# Side-chain edits in a minibinder against a PilT domain protein

A histidine juts from one helix of the target, a bacterial PilT domain protein. Around it lie a leucine, a short proline-containing loop and a neighbouring helix rich in alanine. A 65-residue minibinder lays two helices across this surface.

Target sequence: MIAVDTNILVRYAVKDDRNQAALATDFLARNRCFVLKTVLIELAWVLSSSAGYNLPRENVHERLLHILGLPDIETEDAAHVAQALTWYAEGMDFADALHLAGSVELAGLATFDRKFVATAEKLDAVPSVLLVR

Starting binder sequence: DEDIREEMKGFVKLTEQIAKNKNPSKSERKGLYKTLLKLYEKFKPYLTEEQKKRVEELLEELKNQ

Predicted starting complex, target first:
Amino acid sequence: MIAVDTNILVRYAVKDDRNQAALATDFLARNRCFVLKTVLIELAWVLSSSAGYNLPRENVHERLLHILGLPDIETEDAAHVAQALTWYAEGMDFADALHLAGSVELAGLATFDRKFVATAEKLDAVPSVLLVR
Amino acid sequence: DEDIREEMKGFVKLTEQIAKNKNPSKSERKGLYKTLLKLYEKFKPYLTEEQKKRVEELLEELKNQ
């Protein structure tokens, strides 16, 4: 089983470099591949950011599920990833969502980010997201 | 239509990987139940009866314990 980096998944999902898209597609088809949580965070950012591909949230969510459904793909901590995808679809930033999902056994997650706190409260997410003041 | 079926495959694969984790913690079970239920409602029309049965068994397990 081989970990794949973000750029392999970007080339597969976006196909903006024809040669590398073909190489990525072939590699993913021929190997058992593993997707790290850090790679998913970076991928979500690259697809959504105006500095990247500026895709809407709905399209980023679709691309992430598509990749995770490939025949020989496995992901790190599938329970955390599933939870993060749902919070992302509901409006939470994907990195925030995955960090919160990974904090499930903890008393809370501390942040300076008021938006993260407000979103987590709106969604009744657990554990508590605590504003540091 | 084909986009939703590809998304459904992602949901099924995630569900299968979650089911292999034999003992999710109490906190994990609560969050997973809500998450999987929302995704299941979205993808249910596209699942086979066998897939529905497997997802519903997992949902029931997460709900009860």

All structures and binding outcomes here are computed, not measured. Edits always refer to the binder, and each variant is compared with the current lead, which at first is the starting design.

1. Is K13L with E28F a gain-of-affinity pair? No, it reduces predicted affinity. Binder Lys13, on the first helix, rests against target Gly69 and hydrogen-bonds to the backbone of Leu70, Pro71 and Ile73. Binder Glu28, on the second helix, touches target Val104 near the like-charged Glu105. The variant has no reliable pose, but leucine cannot make lysine's side-chain hydrogen bonds, which may outweigh any relief from charge repulsion.

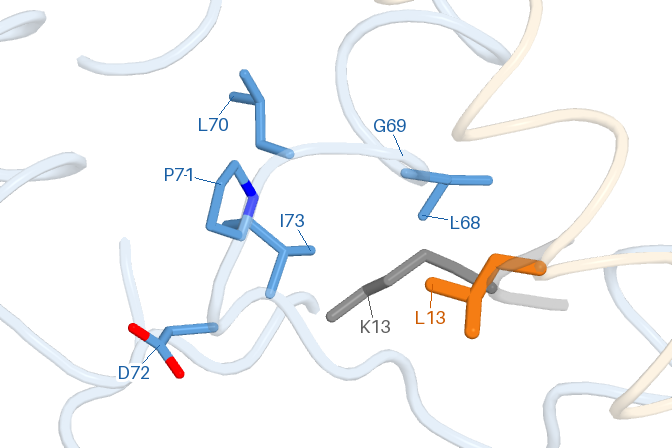
K13L beside target Gly69, Leu70, Pro71 and Ile73, with the old side chain gray, the new one orange and target residues blue. The close-ups each come from a single predicted structure, whose polar contacts are dashed; the text follows the consensus of the predictions, so the two can differ.

2. What is the binding outcome of S27E with T35I? A predicted reduction. On the second helix, binder Ser27 grazes target Val104 and Glu105, while binder Thr35 sits against target Ala82, Gln83 and Thr86 and hydrogen-bonds to Gln83. The new contacts are uncertain. Isoleucine lacks threonine's hydroxyl, and the added glutamate could repel target Glu105, so either edit may be responsible.

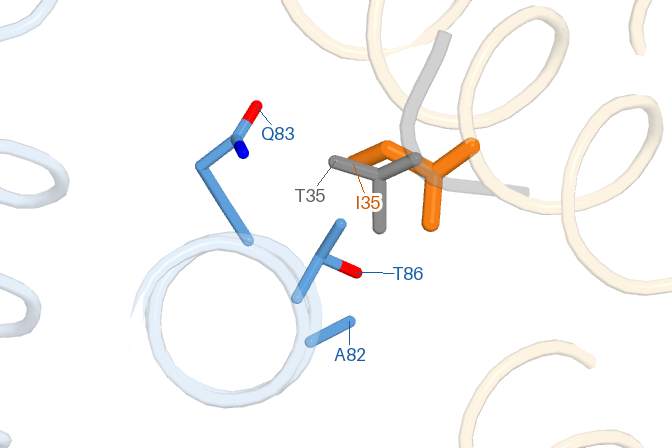
T35I with target Ala82, Gln83 and Thr86.

3. Is E7D with K9M affinity-enhancing, affinity-reducing or affinity-neutral? Affinity-reducing, as modelled. On the first helix, binder Glu7 lies against target Leu65 and the like-charged Glu62, and binder Lys9 just reaches target Gly69. Aspartate keeps the negative charge with less reach for packing, while methionine removes a positive charge. With no dependable pose, the cause stays open.

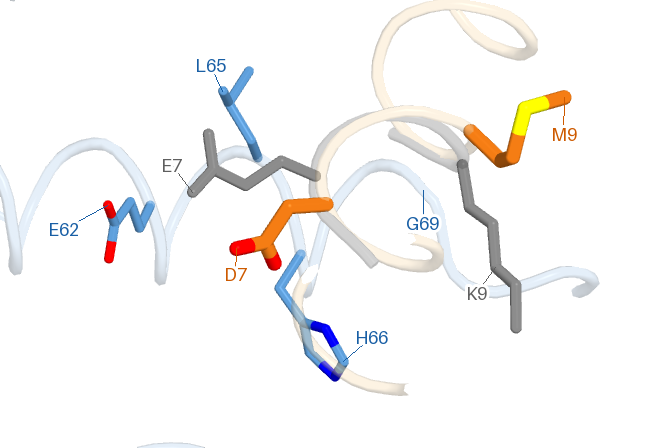
E7D and K9M with target Glu62, Leu65, His66 and Gly69.

4. Does K38R with K42L affect how the binder binds the target? It seems to: predicted binding weakens. On the second helix, binder Lys38 forms a salt bridge with target Glu90, and binder Lys42 brushes target His61. Arginine keeps the charge but changes its geometry, whereas leucine removes a charge altogether. The variant cannot be placed with confidence, so the contacts do not settle which matters.

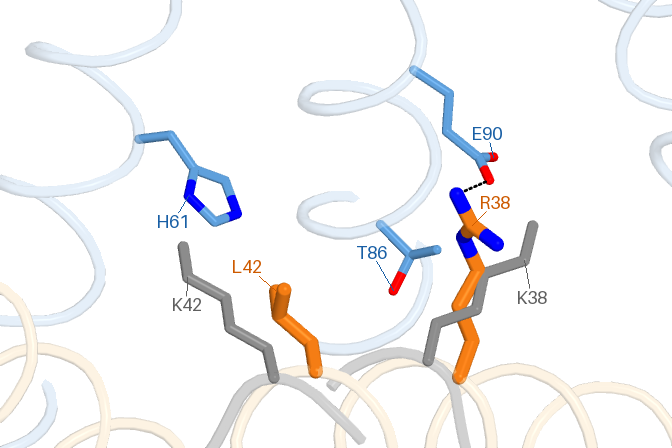
K38R and K42L with target His61, Thr86 and Glu90.

5. With E7R and G31T, is binding tightened or loosened? Loosened, by the look of the prediction. Arginine in place of binder Glu7 should in principle complement target Glu62. Binder Gly31, however, only skims target Gln83, and threonine adds a branched side chain that helices tend to disfavor. Either larger residue might fit poorly, though no trustworthy pose shows this.

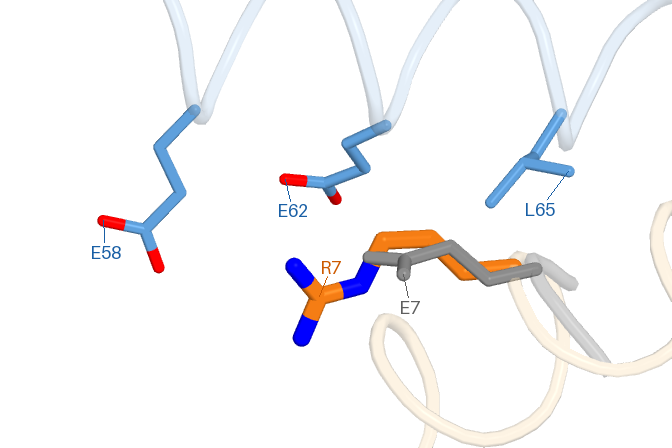
E7R with target Glu58, Glu62 and Leu65.

6. Does Q17Y with S25K bring a gain in affinity? No, predicted affinity is about the same, and the current lead stays. Binder Gln17, on the first helix, contacts target Glu74 and Ala78 and hydrogen-bonds to the backbone of Thr75. Binder Ser25, in the loop, hydrogen-bonds to target Glu105. Tyrosine packing or lysine's attraction to that glutamate might replace what is lost, but the variant's placement is uncertain.

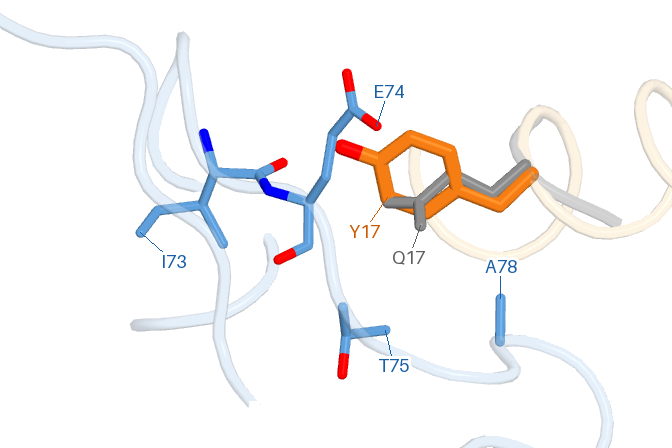
Q17Y laid onto the earlier design's pose, with target Glu74, Thr75 and Ala78.

7. What happens to binding with E7R and Q17R? It is predicted to fall. Binder Glu7 and Gln17 neighbour target Glu62 and Glu74 respectively, so two arginines look complementary on paper, yet no convincing pose emerges. Both variants containing E7R fare worse, which casts suspicion on that edit without isolating it. Matching nearby charges is apparently not enough.

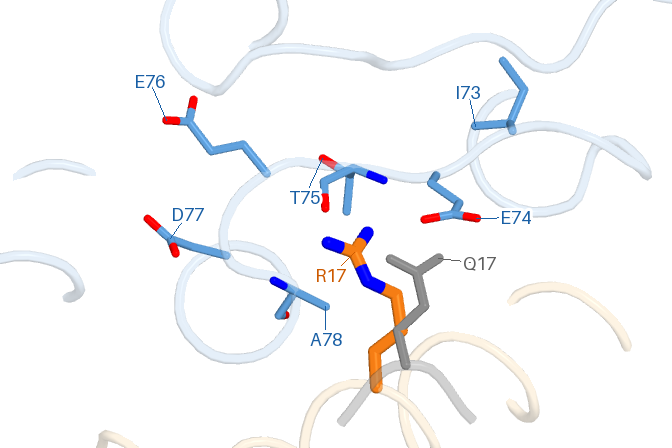
Q17R laid onto the earlier design's pose, with target Glu74, Thr75, Glu76 and Ala78.

8. Does E6F with L32Y enhance affinity, reduce it or leave it alone? It greatly enhances predicted affinity, and this variant becomes the current lead. Binder Glu6 touches and hydrogen-bonds to target His66, whereas phenylalanine spreads across His66, Leu70 and Pro71, a patch plausibly suited to a nonpolar ring. Binder Leu32 contacts target Ala79, whereas tyrosine lies against Gln83 and Thr86 and hydrogen-bonds to Gln83. The pose shifts too: binder Asp3 moves away from the like charge of target Glu62 and meets His66, and binder Lys13 gains a hydrogen bond to the backbone of target Leu68. Both edits carry forward, and neither can be credited alone.

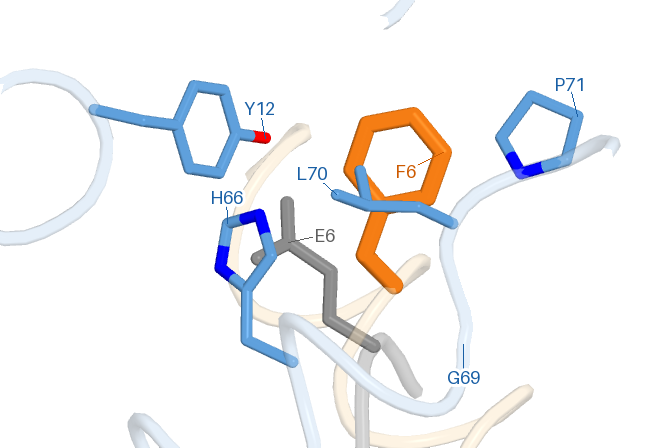
E6F with target His66, Gly69, Leu70 and Pro71.

9. Do G10K and F43Y make a difference to binding? They seem to: modelled binding weakens sharply. Binder Gly10, on the first helix, lightly touches target Leu65, Leu68 and Gly69, and binder Phe43, on the second, grazes target Leu65. The variant finds no reliable pose. A long lysine may not fit where glycine lets the helices approach, although tyrosine's added hydroxyl could also contribute.

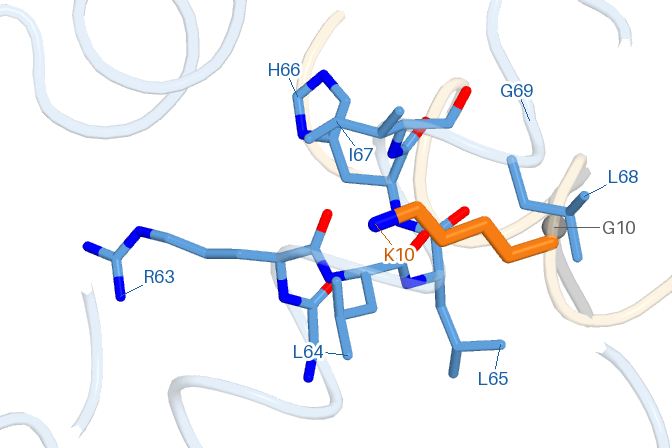
G10K laid onto the earlier design's pose, with target Leu65, His66, Leu68 and Gly69.

10. Do L14S and T35Q tighten or loosen binding? They loosen it greatly in the prediction. In the current lead, binder Leu14 on the first helix meets target Ala82, and binder Thr35 meets target Thr86. Serine strips away nonpolar bulk, while glutamine puts a long, flexible side chain in place of a compact one. Lost packing is a reasonable inference, but the new arrangement is unresolved.

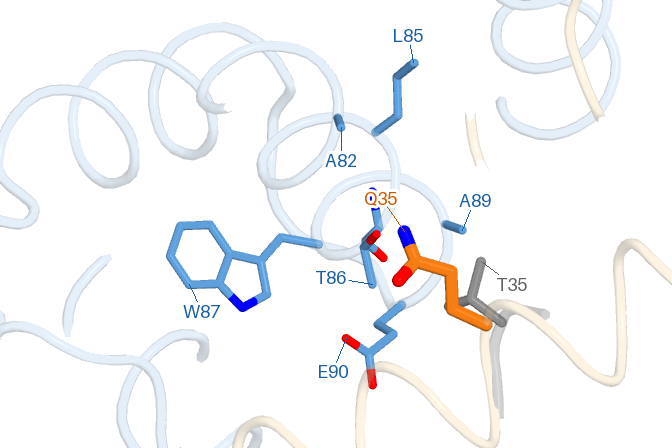
T35Q laid onto the earlier design's pose, with target Ala82, Thr86 and Glu90.

11. Is K30E with F43K a gain-of-affinity pair? Yes, predicted affinity improves, and both edits join the current lead. Binder position 30, on the second helix, has no consistent target contact before or after. Binder Phe43 grazes target Leu65, and lysine there grazes both Leu65 and Glu62, perhaps suiting the acidic surroundings. Elsewhere, binder Ile18 gains contact with target Ala82, binder Glu28 meets target Val126, and binder Lys38 regains its salt bridge with target Glu90. In exchange, binder Ser27 loses target Asp124, and binder Lys42 loses a salt bridge with target Glu62. The edited residues' own contacts explain little, so the benefit may be indirect.

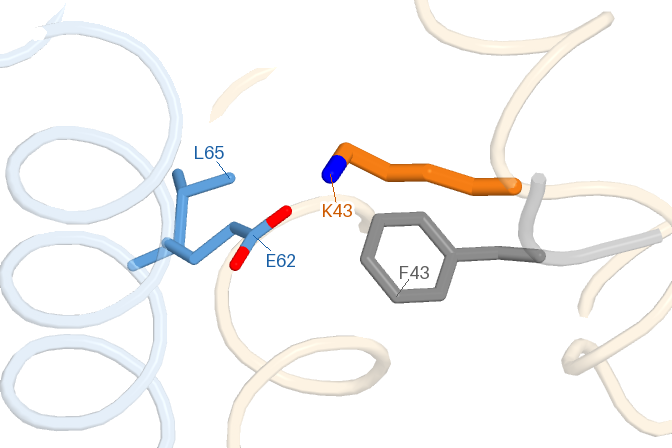
F43K with target Glu62 and Leu65.

12. What is the binding outcome of D3T with E7L? A large predicted reduction. Binder Asp3, early in the first helix, forms a salt bridge with target Arg63 and leans on His66, while threonine holds no lasting contact. Leucine at binder position 7 trades target Glu62 for Leu65. That nonpolar pairing looks favorable, so the lost salt bridge is a plausible cause, though the edits are not separated.

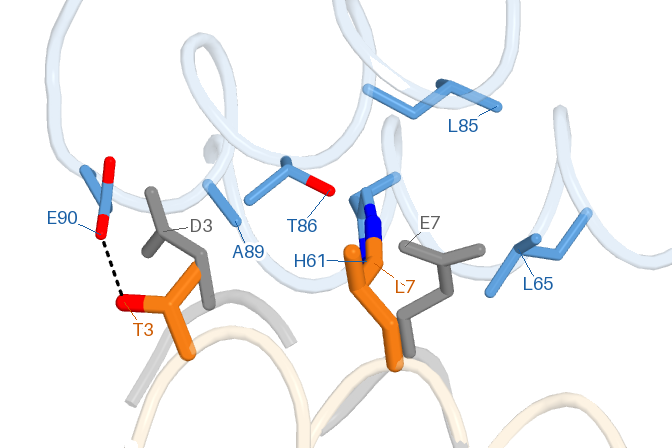
E7L and D3T, with the old binder laid onto the new pose, beside target His61, Leu65, Leu85 and Thr86.

13. Is D3Q with L14Y affinity-enhancing, affinity-reducing or neutral? Strongly affinity-reducing, as computed. Glutamine removes the charge that pairs binder Asp3 with target Arg63. Binder Leu14 now nestles among target Leu65, Ala82 and Leu85, a nonpolar hollow where tyrosine's ring and hydroxyl may be hard to accommodate. Both explanations are inferences, since no dependable pose results.

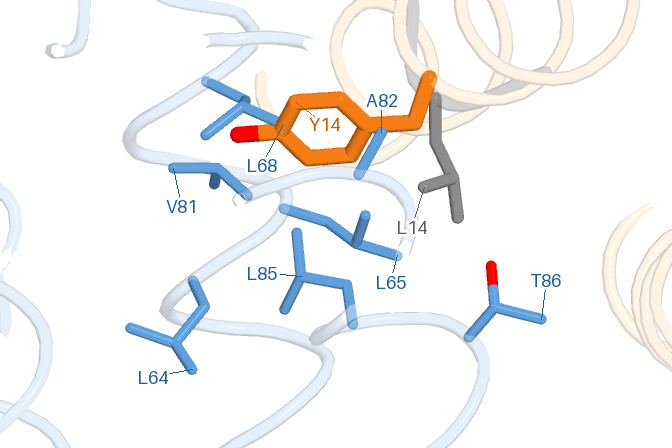
L14Y laid onto the earlier design's pose, with target Leu65, Leu68, Ala82 and Leu85.

14. Does I18P with K38R affect binding? It appears to: predicted binding is far weaker. Binder Ile18 rests on target Ala82, and binder Lys38 pairs with target Glu90. Proline lacks the backbone hydrogen-bond donor that a helix uses and may distort the first helix. The new contacts are unclear, and K38R also appears in an earlier losing variant, so proline cannot take all the blame.

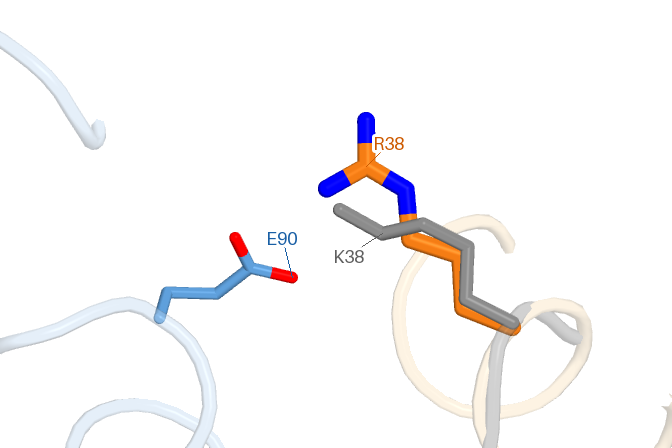
K38R laid onto the earlier design's pose, with target Glu90.

15. With L14W and Q17V, is binding tightened or loosened? Much loosened, according to the prediction. Tryptophan keeps binder Leu14's contacts with target Leu65, Ala82 and Leu85, adds His61 and Thr86, and hydrogen-bonds to Thr86 and the Ala82 backbone. Valine keeps binder Gln17's contact with target Ala82 but loses Ala78. Binder Phe11 gains target Leu65, but binder Lys38 and Leu39 lose target Glu90 and His61 respectively. The bulky ring may gain local contacts at the second helix's expense.

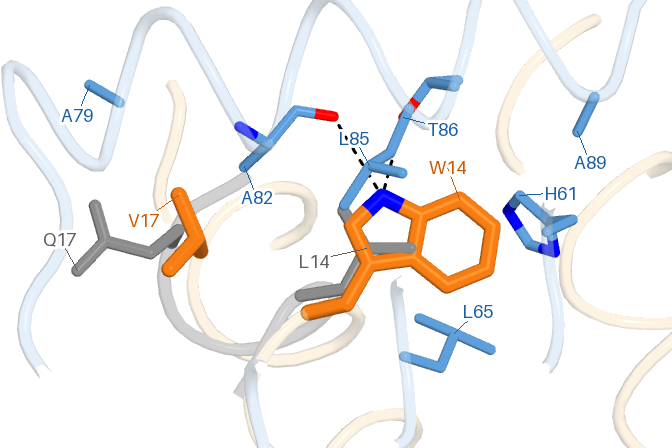
L14W and Q17V with target His61, Leu65, Ala82, Leu85 and Thr86.

16. Do K13D and L14I raise affinity? No, they lower predicted affinity steeply. Binder Lys13 lies against target Leu68 and hydrogen-bonds to its backbone, a role that short, negative aspartate is unlikely to fill. Isoleucine is as nonpolar as binder Leu14 but branches nearer the backbone, which may spoil the fit with target Leu65, Ala82 and Leu85. No firm pose distinguishes these possibilities.

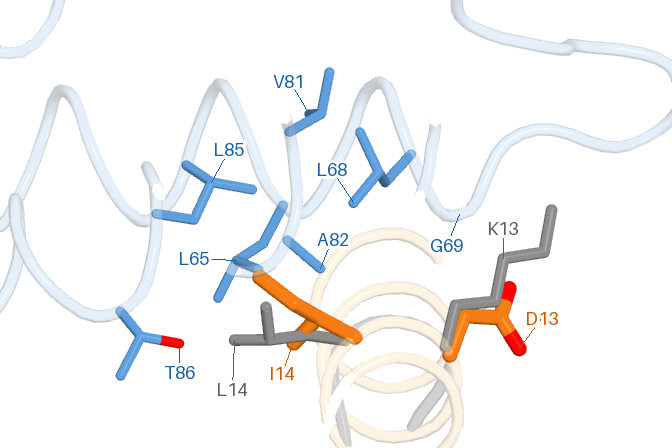
L14I and K13D laid onto the earlier design's pose, with target Leu65, Leu68, Ala82 and Leu85.

17. What do E7K and L14S do to binding? They bring a large predicted reduction. Lysine at binder position 7 turns a like-charge encounter with target Glu62 into a salt bridge and also contacts His66. Binder Ile18 gains target Gln83. Serine, however, scarcely reaches target Leu65, Ala82 and Leu85, where binder Leu14 packs. The new charge pair probably cannot repay the loss of nonpolar packing.

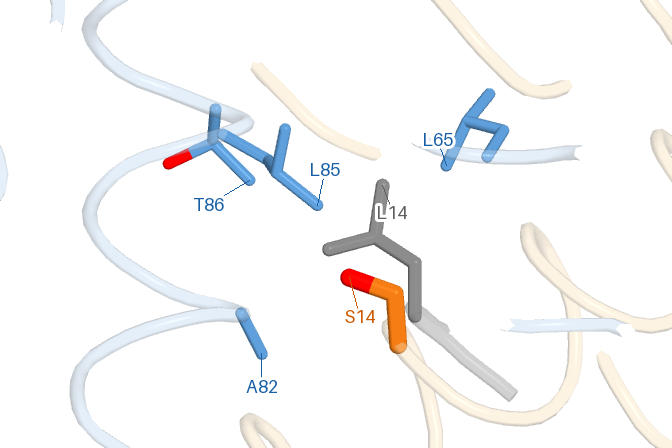
L14S with target Leu65, Ala82, Leu85 and Thr86.

18. Does G10S with T35N count as enhancing, reducing or neutral for affinity? Reducing, in the prediction. Binder Gly10 skims target Leu65, Leu68 and Gly69, whereas serine skims His61 and Leu65 in a different pose. Binder Thr35 contacts target Thr86 and Glu90, hydrogen-bonding to the latter. Asparagine instead meets target Gln83, Trp87 and Val126 and hydrogen-bonds to the Val126 backbone. Together, these modest edits seem to move the binder to a less favorable position.

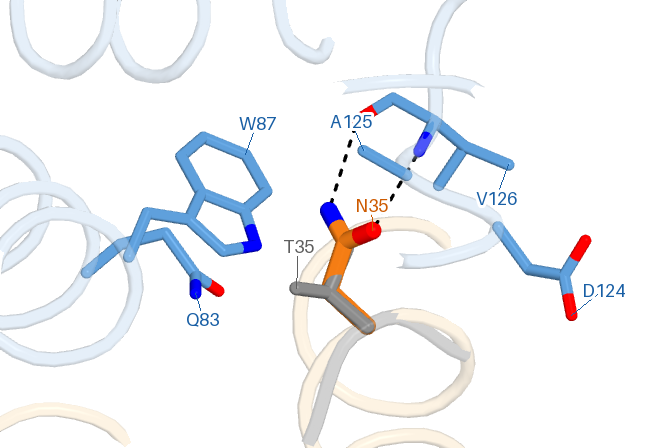
T35N, with the old binder laid onto the new pose, beside target Gln83, Trp87 and Val126.

19. Do F6R and L14S change how the binder binds? They seem to: computed binding weakens greatly. Binder Phe6 covers target His66, Gly69, Leu70 and Pro71, and binder Leu14 sits among target Leu65, Ala82 and Leu85. The variant has no credible pose. Putting charged and polar side chains at these positions probably undoes two patches of packing at once.

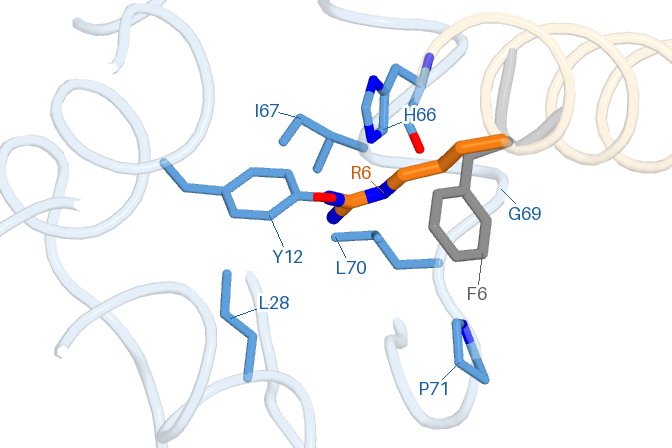
F6R laid onto the earlier design's pose, with target His66, Gly69, Leu70 and Pro71.

The best design overall is variant 11, which carries E6F, K30E, L32Y and F43K. It has a confidently modelled interface and is predicted to bind far better than the starting design.

Final binder sequence: DEDIRFEMKGFVKLTEQIAKNKNPSKSEREGYYKTLLKLYEKKKPYLTEEQKKRVEELLEELKNQ

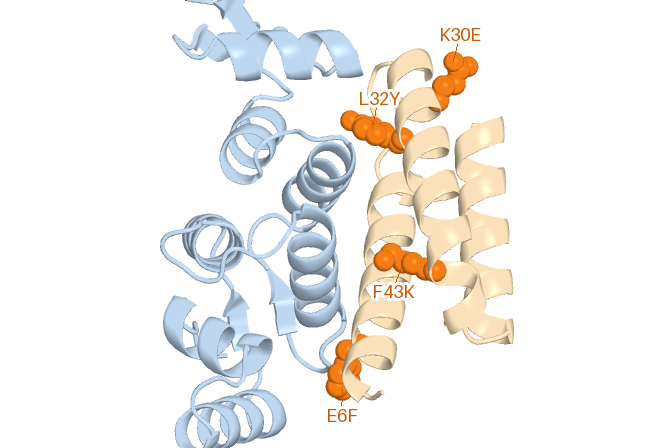
The whole final complex, with the target pale blue, the binder pale orange and side chains that differ from the start as orange spheres.

On the binder's first helix, the predictions favor phenylalanine at position 6, over target His66 and the adjoining loop, and leucine at 14, among target Leu65, Ala82 and Leu85. Charged residues flank this packing: an aspartate at binder position 3 pairs with target Arg63, and a lysine at 13 reaches the backbone of target Leu68. Glycine at binder position 10 appears to leave room for a close approach, while binder Gln17 and Ile18 cover target Ala82.

On the second helix, they favor side chains that offer polar partners: tyrosine at 32 for target Gln83, threonine at 35 for target Thr86 and Glu90, and lysine at 38 for a salt bridge with that same glutamate. Binder Glu30 and Lys43 are favored as a pair, despite little direct contact.

The predictions argue against smaller, bulkier or differently branched replacements for binder Leu14, a side chain at position 10, proline in the first helix, and loss of the charges at 3 and 13. No variant that removes the like charge at binder position 7 comes out ahead. Because every edit is tested with a partner, these preferences are firmer for the combinations than for any single position.